A phenylalanine on a strand of the target, a thioredoxin domain-containing protein from Plasmodium falciparum, offered its aromatic ring to the binder, a nanobody (VHH) of 116 residues. The site took in the nonpolar strand residues around that ring, the end of a helix and several loops.

Target sequence: MKCYEMINMIHINIYLEQSIYIELKNTGSLNQVFSSTQNSSIVIKFGAVWCKPCNKIKEYFKNQLNYYYVTLVDIDVDIHPKLNDQHNIKALPTFEFYFNLNNEWVLVHTVEGANQNDIEKAFQKYCLEKAK

Starting nanobody: EVQLVESGGGQVETGGSLRLSCQASGSTSSILVDAWFRQRPGKEREFVATILVETGRTTYGSSVKGRFTISRDNAKSTVYLQMNSLKPEDTAVYYCYARGGRLDSWGQGTQVTVSS

In silico complex, binder last:
Amino acid sequence: MKCYEMINMIHINIYLEQSIYIELKNTGSLNQVFSSTQNSSIVIKFGAVWCKPCNKIKEYFKNQLNYYYVTLVDIDVDIHPKLNDQHNIKALPTFEFYFNLNNEWVLVHTVEGANQNDIEKAFQKYCLEKAK
Amino acid sequence: EVQLVESGGGQVETGGSLRLSCQASGSTSSILVDAWFRQRPGKEREFVATILVETGRTTYGSSVKGRFTISRDNAKSTVYLQMNSLKPEDTAVYYCYARGGRLDSWGQGTQVTVSS
């Protein structure tokens, strides 16, 4: 009966709990991903096929779907140079963590580089962990 | 859980200023993001401003950027919204919002009325 508190049921947001991986295609729209996503968090990885650290961390990144309700978006900066510029990406890989605040998506954290410890701490802090 | 209580609303002339406050209580150490939303007459609730607890980074809605400032006193778990150069279209109920983990918390709202 915890946060079922009837006095605040209308004011309690319950996000849909899904685990989704999206490789953003050449014709894909990041705005469409944001507008169609009902999860509490989105994590975007910016990388490139020539980026050796990006390739090393890719399987770890995808495996986070086993532990978190989150939408993961994988963006190749050579396929999406406009997004690279818009997000001011200065290092690869770069991970951006977003919160869904009542249908407003807010960038809450950025990890530059393939530092798995920093990435793992960010997932633990900003993503909803699945019950095991 | 977190409870939020807004204060500081009221009536003010166009061009005036108001400062809203939001006091958080309960599990306040779990708060990661504070925000303000507003609901104008006949409109849906809309985003006004956010502040990240850890870094202090702020983001503003386009209609208020440059006129409103969000800030946070971390020791008191209190969030402020300084509203300057107020316009009649800023008339709304202003809601404090906090997010920590998977639950959102909302205040009851405070009315701001800007007269021409």

The structures and binding changes described here were all computed predictions, not measurements. Residues are numbered sequentially along each chain, without an antibody numbering scheme.

In the starting model, that phenylalanine, target F99, lay against L32 and V33 of the binder's CDR1 and R99 of its CDR3. The binder's CDR2 reached target V106, V108, K125 and Y126, while its framework aromatics F37, F47 and W106 met the target around L101, N102 and E104. Each variant was made by substitution in the working design, meaning the best nanobody found up to that point.

## Variant 1: L52F

With L52F applied, predicted binding to the target was greatly reduced. Binder L52, in CDR2, had rested against target V108, and with phenylalanine there the nanobody could not be placed reliably. Both side chains are hydrophobic, but a rigid ring needs more room than leucine, so the difficulty was probably one of fit. The starting nanobody remained the working design.

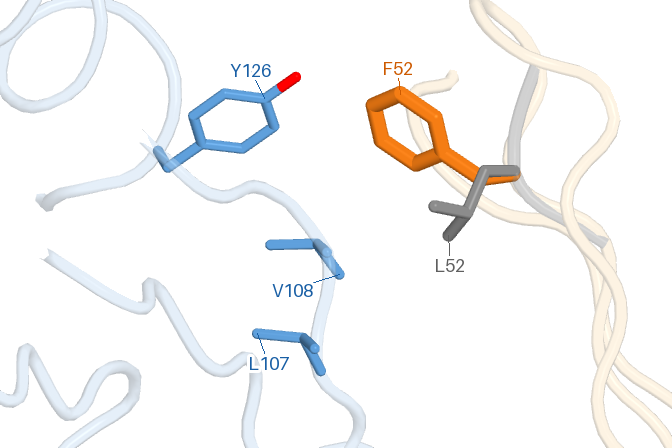
L52F laid onto the earlier pose near target L107, V108 and Y126, with the old side chain in gray, the new one in orange and target residues in blue. Throughout, dashed lines are the polar contacts of just the one model drawn; the text counts only contacts that most of the models share.

## Variant 2: L52Y and D104S

The predicted consequence of L52Y with D104S was severely weakened binding. In place of the leucine that met target V108 stood another aromatic ring, and CDR3 gave up the aspartate that had touched and hydrogen-bonded to target N13. No dependable binding arrangement emerged, and the pair was discarded. Crowding at position 52 would agree with the phenylalanine result, although the share owed to D104S could not be separated.

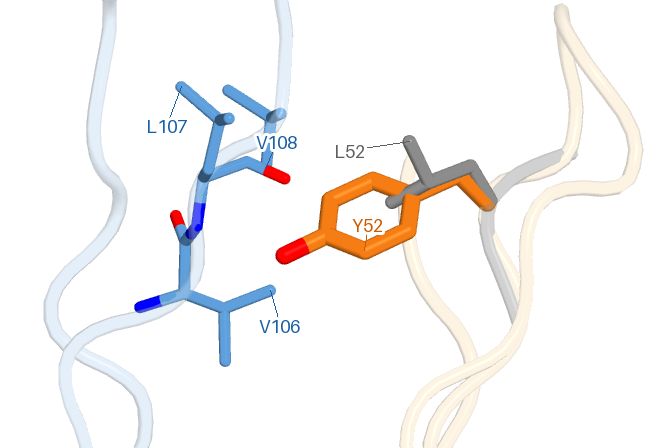
L52Y laid onto the earlier pose, beside target V106, L107 and V108.

## Variant 3: L32A and V33E

Given L32A and V33E, modelled binding dropped sharply. Both CDR1 residues had pressed against target F99, with binder L32 also reaching target K125, and the variant had no convincing position on the target. Alanine removes most of leucine's nonpolar surface, while glutamate brings a charge that is costly to bury beside an aromatic ring. Either could have spoiled the patch, and neither was kept.

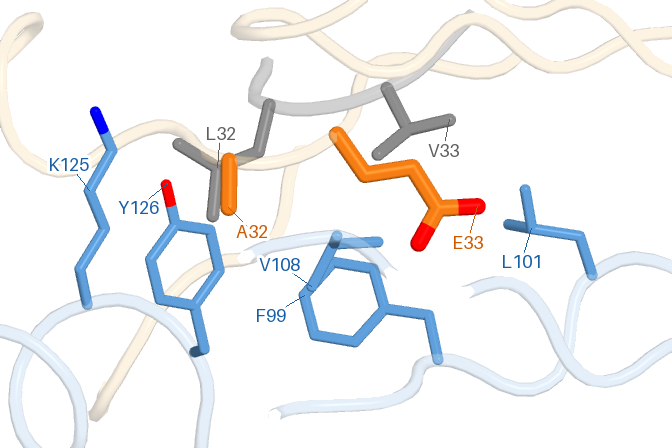
L32A and V33E with target F99, L101, V108, K125 and Y126.

## Variant 4: R99L

According to the prediction, the R99L variant bound the target far worse than the working design. Binder R99 had lain against target F99 and L101 while hydrogen-bonding to the backbone of target S40 and N100. Arginine can do both because it has a hydrocarbon stem and a tip rich in hydrogen-bond donors. Leucine offers only hydrocarbon, which may explain why the complex became uncertain. Arginine stayed.

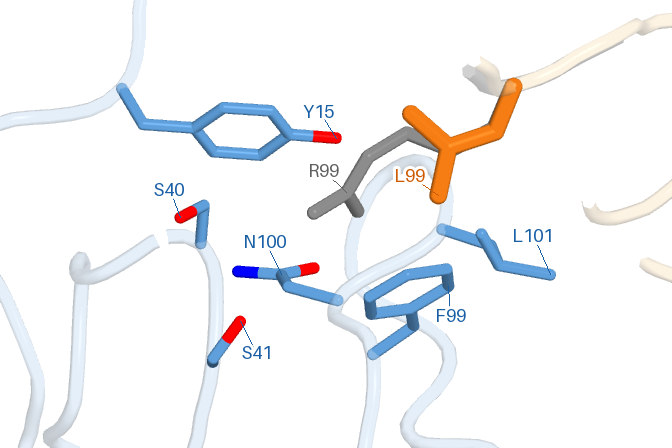
R99L laid onto the earlier pose, among target S40, F99, N100 and L101.

## Variant 5: Y97W

The Y97W mutant was expected to bind much less avidly than the working design, and was set aside. Binder Y97, at the base of CDR3, had sat against target L101, but the tryptophan version yielded no trustworthy pose. Because binder F37 and R99 also gathered around that leucine, there may have been too little space for the larger indole ring.

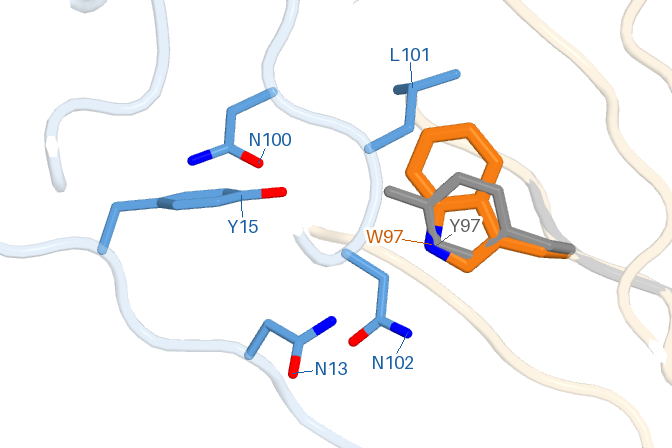
Y97W laid onto the earlier pose, near target Y15, N100, L101 and N102.

## Variant 6: E54M

E54M left the binder's predicted hold on the target far looser. In CDR2, E54 had formed a salt bridge with target K125 and a hydrogen bond to target Y126, at the end of the helix. Methionine has a similar reach but no charge, and the nanobody carrying it found no well-defined placement. This suggested that the carboxylate mattered, and the substitution was dropped.

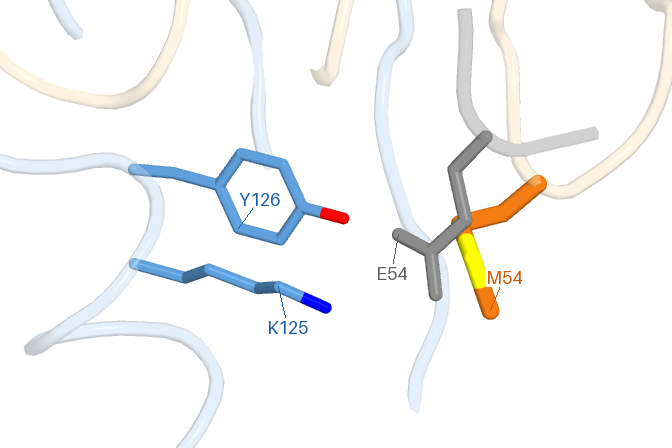
E54M beside target K125 and Y126.

## Variant 7: L32H and T50K

With L32H and T50K applied, computed binding was much reduced. Binder L32 had contacted target F99 and K125, and T50 in CDR2 had contacted target V106. The variant's pose was too uncertain to read new contacts from. Both substitutions put more polar groups against largely nonpolar surface, a plausible cause, though their effects could not be told apart. The working design was still the starting nanobody.

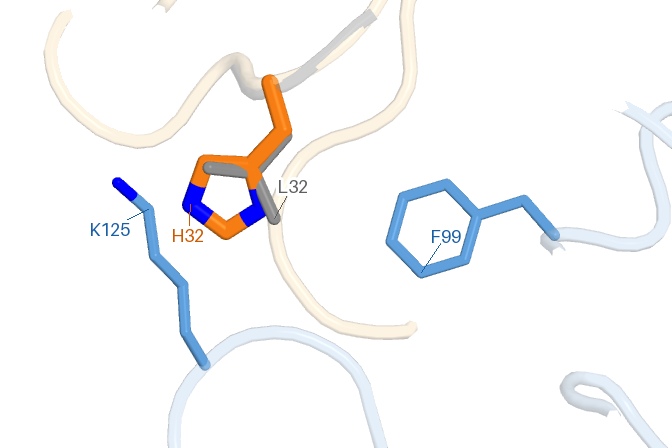
L32H laid onto the earlier pose, next to target F99 and K125.

## Variant 8: R57S and L103F

The predicted consequence of R57S with L103F was strengthened binding. Both positions were peripheral: R57 in CDR2 had only grazed target L107, and L103 in CDR3 had only grazed target I12. Neither new side chain made a consistent contact. Elsewhere, binder D104 lost its hydrogen bond to target N13, and binder W106 lost its packing against target H11.

The contacts therefore did not explain the gain, and neither substitution could be credited alone. Both entered the working design.

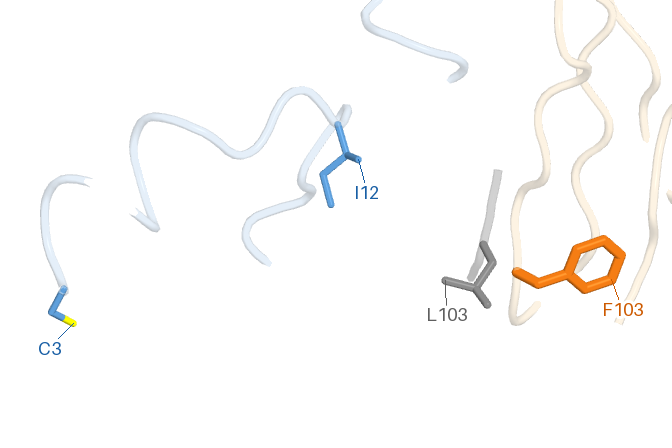
L103F with target C3 and I12.

## Variant 9: T50M

Given T50M, predicted binding fell steeply. In the updated working design, binder T50 lightly brushed target L101 and V106. Methionine made fuller contact with V106, but the nanobody shifted on the target. A long side chain may have acted as a wedge here, a reading that would also fit the earlier variant containing T50K. Closer contact at one position did not make a better interface, and threonine was retained.

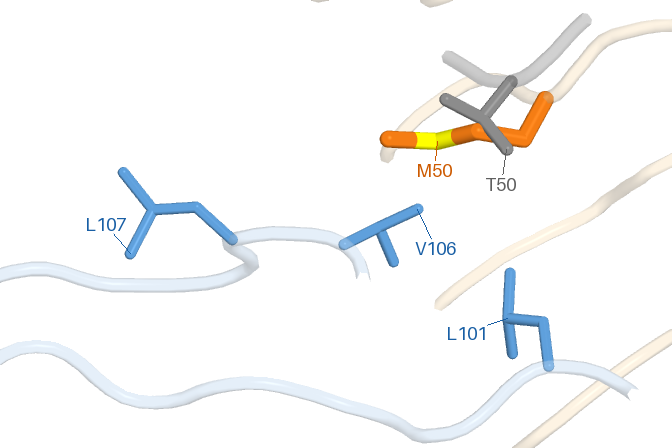
T50M near target L101, V106 and L107.

## Variant 10: Y97N

According to the prediction, the Y97N variant bound far worse than the working design. Where tyrosine had leaned on target L101, the small, polar asparagine scarcely reached it, and the binder changed position. Taken with Y97W, this suggested that the position needed enough ring surface to cover the leucine without the bulk of an indole. Tyrosine stayed.

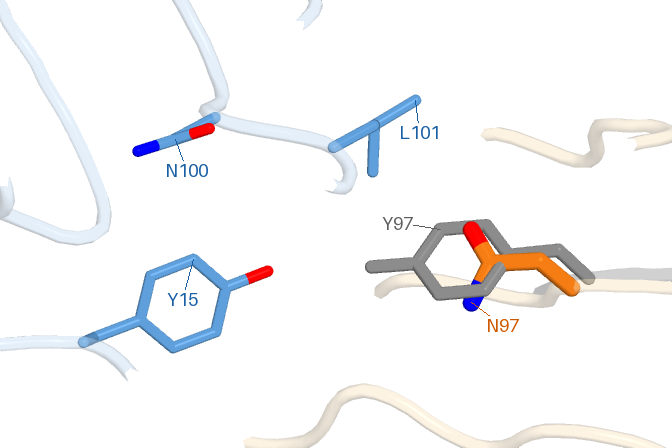
Y97N with target Y15, N100 and L101.

## Variant 11: E54D

The E54D mutant was expected to bind more avidly than the working design. Aspartate kept the salt bridge to target K125 but gave up the hydrogen bond to target Y126. New contacts appeared elsewhere: binder R45 met target M9, and binder D104 hydrogen-bonded to target H11 and settled against target I12.

Read alongside E54M, this pointed to the negative charge as the important feature. The shorter side chain may also have let the rest of the nanobody sit more favorably. E54D was carried forward with R57S and L103F.

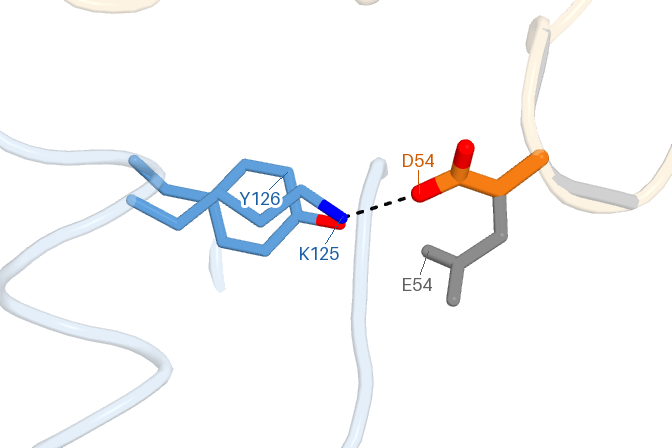
E54D beside target K125 and Y126, with the old binder laid onto the new pose.

## Variant 12: F103V

F103V left the modelled hold on the target much looser. Binder F103 had made only glancing contact with target I12, and valine made no lasting contact at all. The nanobody moved, so that its T50 gained packing against target V106, while its R45 lost packing against target M9 and its R99 against target I12 and S40. The larger residue may have supported the shape of CDR3 in a way that the short, branched valine could not. Phenylalanine was kept.

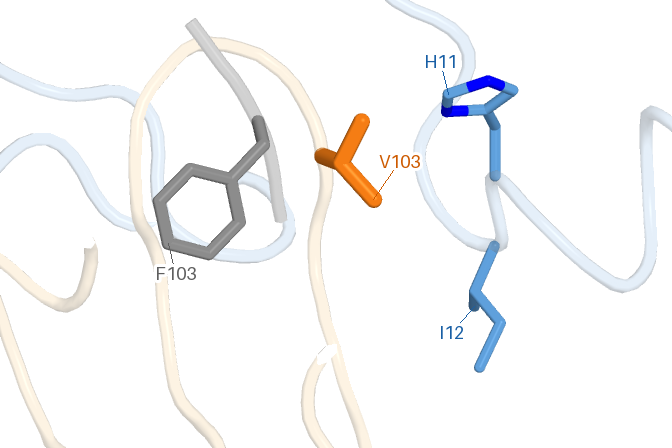
F103V near target H11 and I12.

## Variant 13: G101Q

With G101Q applied, predicted binding was enhanced. Binder G101, in CDR3, had no side chain and merely skimmed target F99, K125, C127 and L128. Glutamine lay against target K125 and hydrogen-bonded to the backbone of target Q124 and C127. Backbone groups where a helix ends often lack partners, so an amide is well suited to such a spot.

These gains apparently outweighed the loss of binder R45's contact with target M9, and of binder R99's packing against target S40 and hydrogen bond to target S41. G101Q joined the working design.

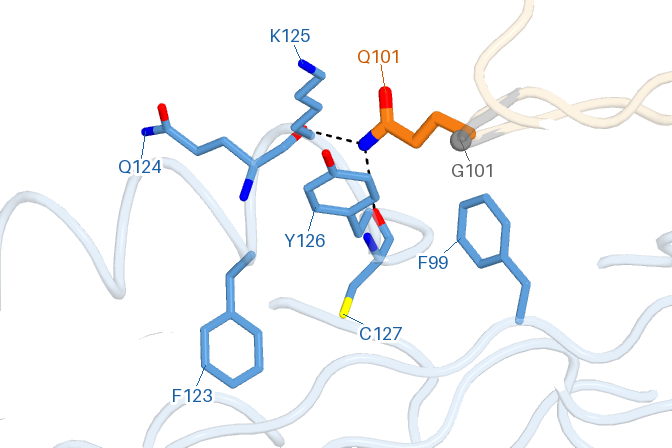
G101Q among target F99, Q124, K125 and C127.

## Variant 14: L52F

The predicted consequence of L52F, now made in the updated working design, was greatly weakened binding. Leucine had contacted target V108, whereas the ring reached target F99 and Y126 as well. The pose changed, bringing binder F47 against target L101 and V106, and binder S57 against target Y126.

However, binder L32 lost its contacts with target F99, K125 and Y126. The ring seemed to have displaced CDR1 from surface it already covered well, consistent with the earlier aromatic substitutions at this position. Leucine was retained.

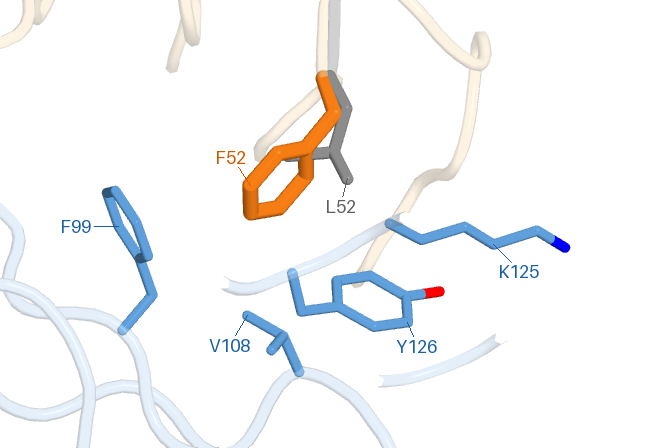
L52F with target F99, V108, K125 and Y126, the old binder laid onto the new pose.

## Variant 15: R99M

Given R99M, computed binding dropped a long way. Methionine preserved the packing against target F99 and L101 and touched target N100, but it lost the contact with target I12 and the backbone hydrogen bonds to target S40 and N100. Binder V33 gained contact with target L101, while binder R102 lost a salt bridge to target E129. As with R99L, imitating arginine's stem without its polar tip appeared insufficient, and the substitution was rejected.

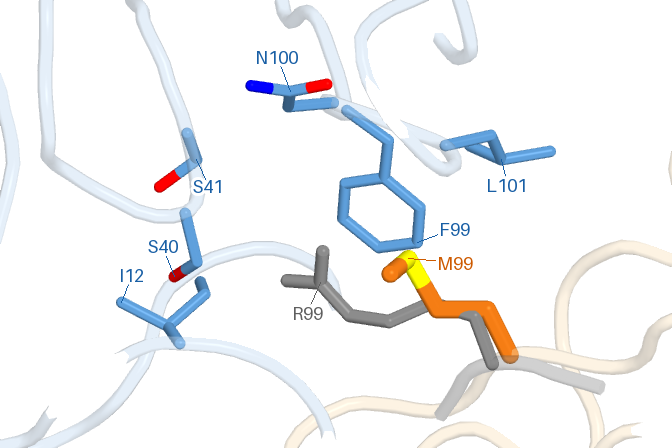
R99M among target I12, S40, F99, N100 and L101.

## Variant 16: L32Y and R99L

According to the prediction, the variant with L32Y and R99L bound far worse than the working design. Binder L32 had nestled against target F99, K125 and Y126, where tyrosine may have been too bulky or polar, and R99L again removed the side chain that bonded to the target backbone. No credible pose resulted, and neither substitution was kept. Since R99L had already been damaging alone, this result said little about L32Y itself.

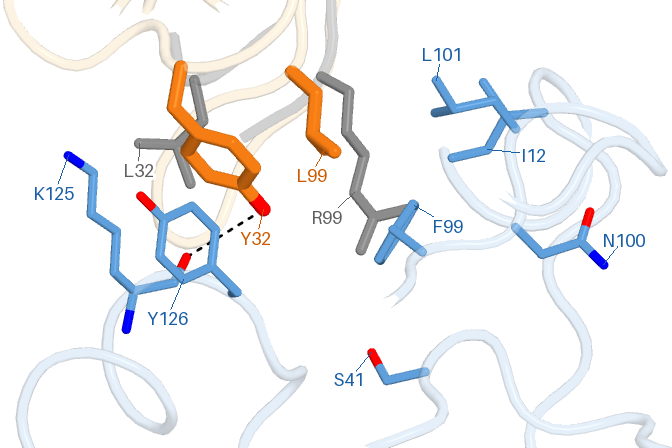
R99L and L32Y with target I12, F99, N100, L101, K125 and Y126.

## The resulting design

The best design carried E54D, R57S, G101Q and L103F. It was predicted to bind far better than the starting nanobody, and its interface was modelled with confidence.

Final sequence: EVQLVESGGGQVETGGSLRLSCQASGSTSSILVDAWFRQRPGKEREFVATILVDTGSTTYGSSVKGRFTISRDNAKSTVYLQMNSLKPEDTAVYYCYARGQRFDSWGQGTQVTVSS

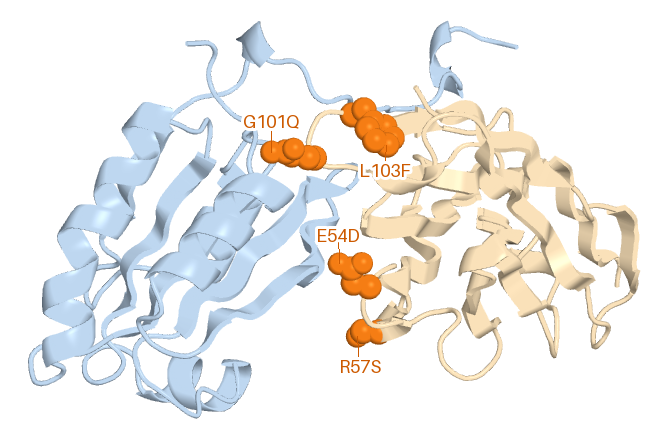
The whole final complex, with the target in pale blue, the binder in pale orange and the side chains changed by E54D, R57S, G101Q and L103F as orange spheres.

## What the target wanted from a binder

The predictions favored a closely fitted nonpolar center, with binder L32 and V33 on target F99, binder Y97 on target L101, a compact T50 by target V106 and an aliphatic L52 on target V108. The framework aromatics F37, F47 and W106 also lined the interface but were never varied.

Around that center, the predictions favored polar side chains with specific partners. These were arginine at binder position 99 for the backbone of target S40 and N100, a short acid at 54 for target K125, and glutamine at 101 for the backbone of target Q124 and C127. Binder S57 and F103 were favored as a pair despite making little direct contact.

The changes to avoid, on these predictions, were aromatic rings at binder position 52, long side chains at 50, tryptophan or asparagine at 97, valine at 103, and nonpolar replacements for the charges at 54 and 99. Smaller or more polar residues at 32 and 33 also fared poorly, though they were tried only in paired substitutions. Overall, the predictions favored keeping the existing fit of the center and refining the polar contacts at its edge.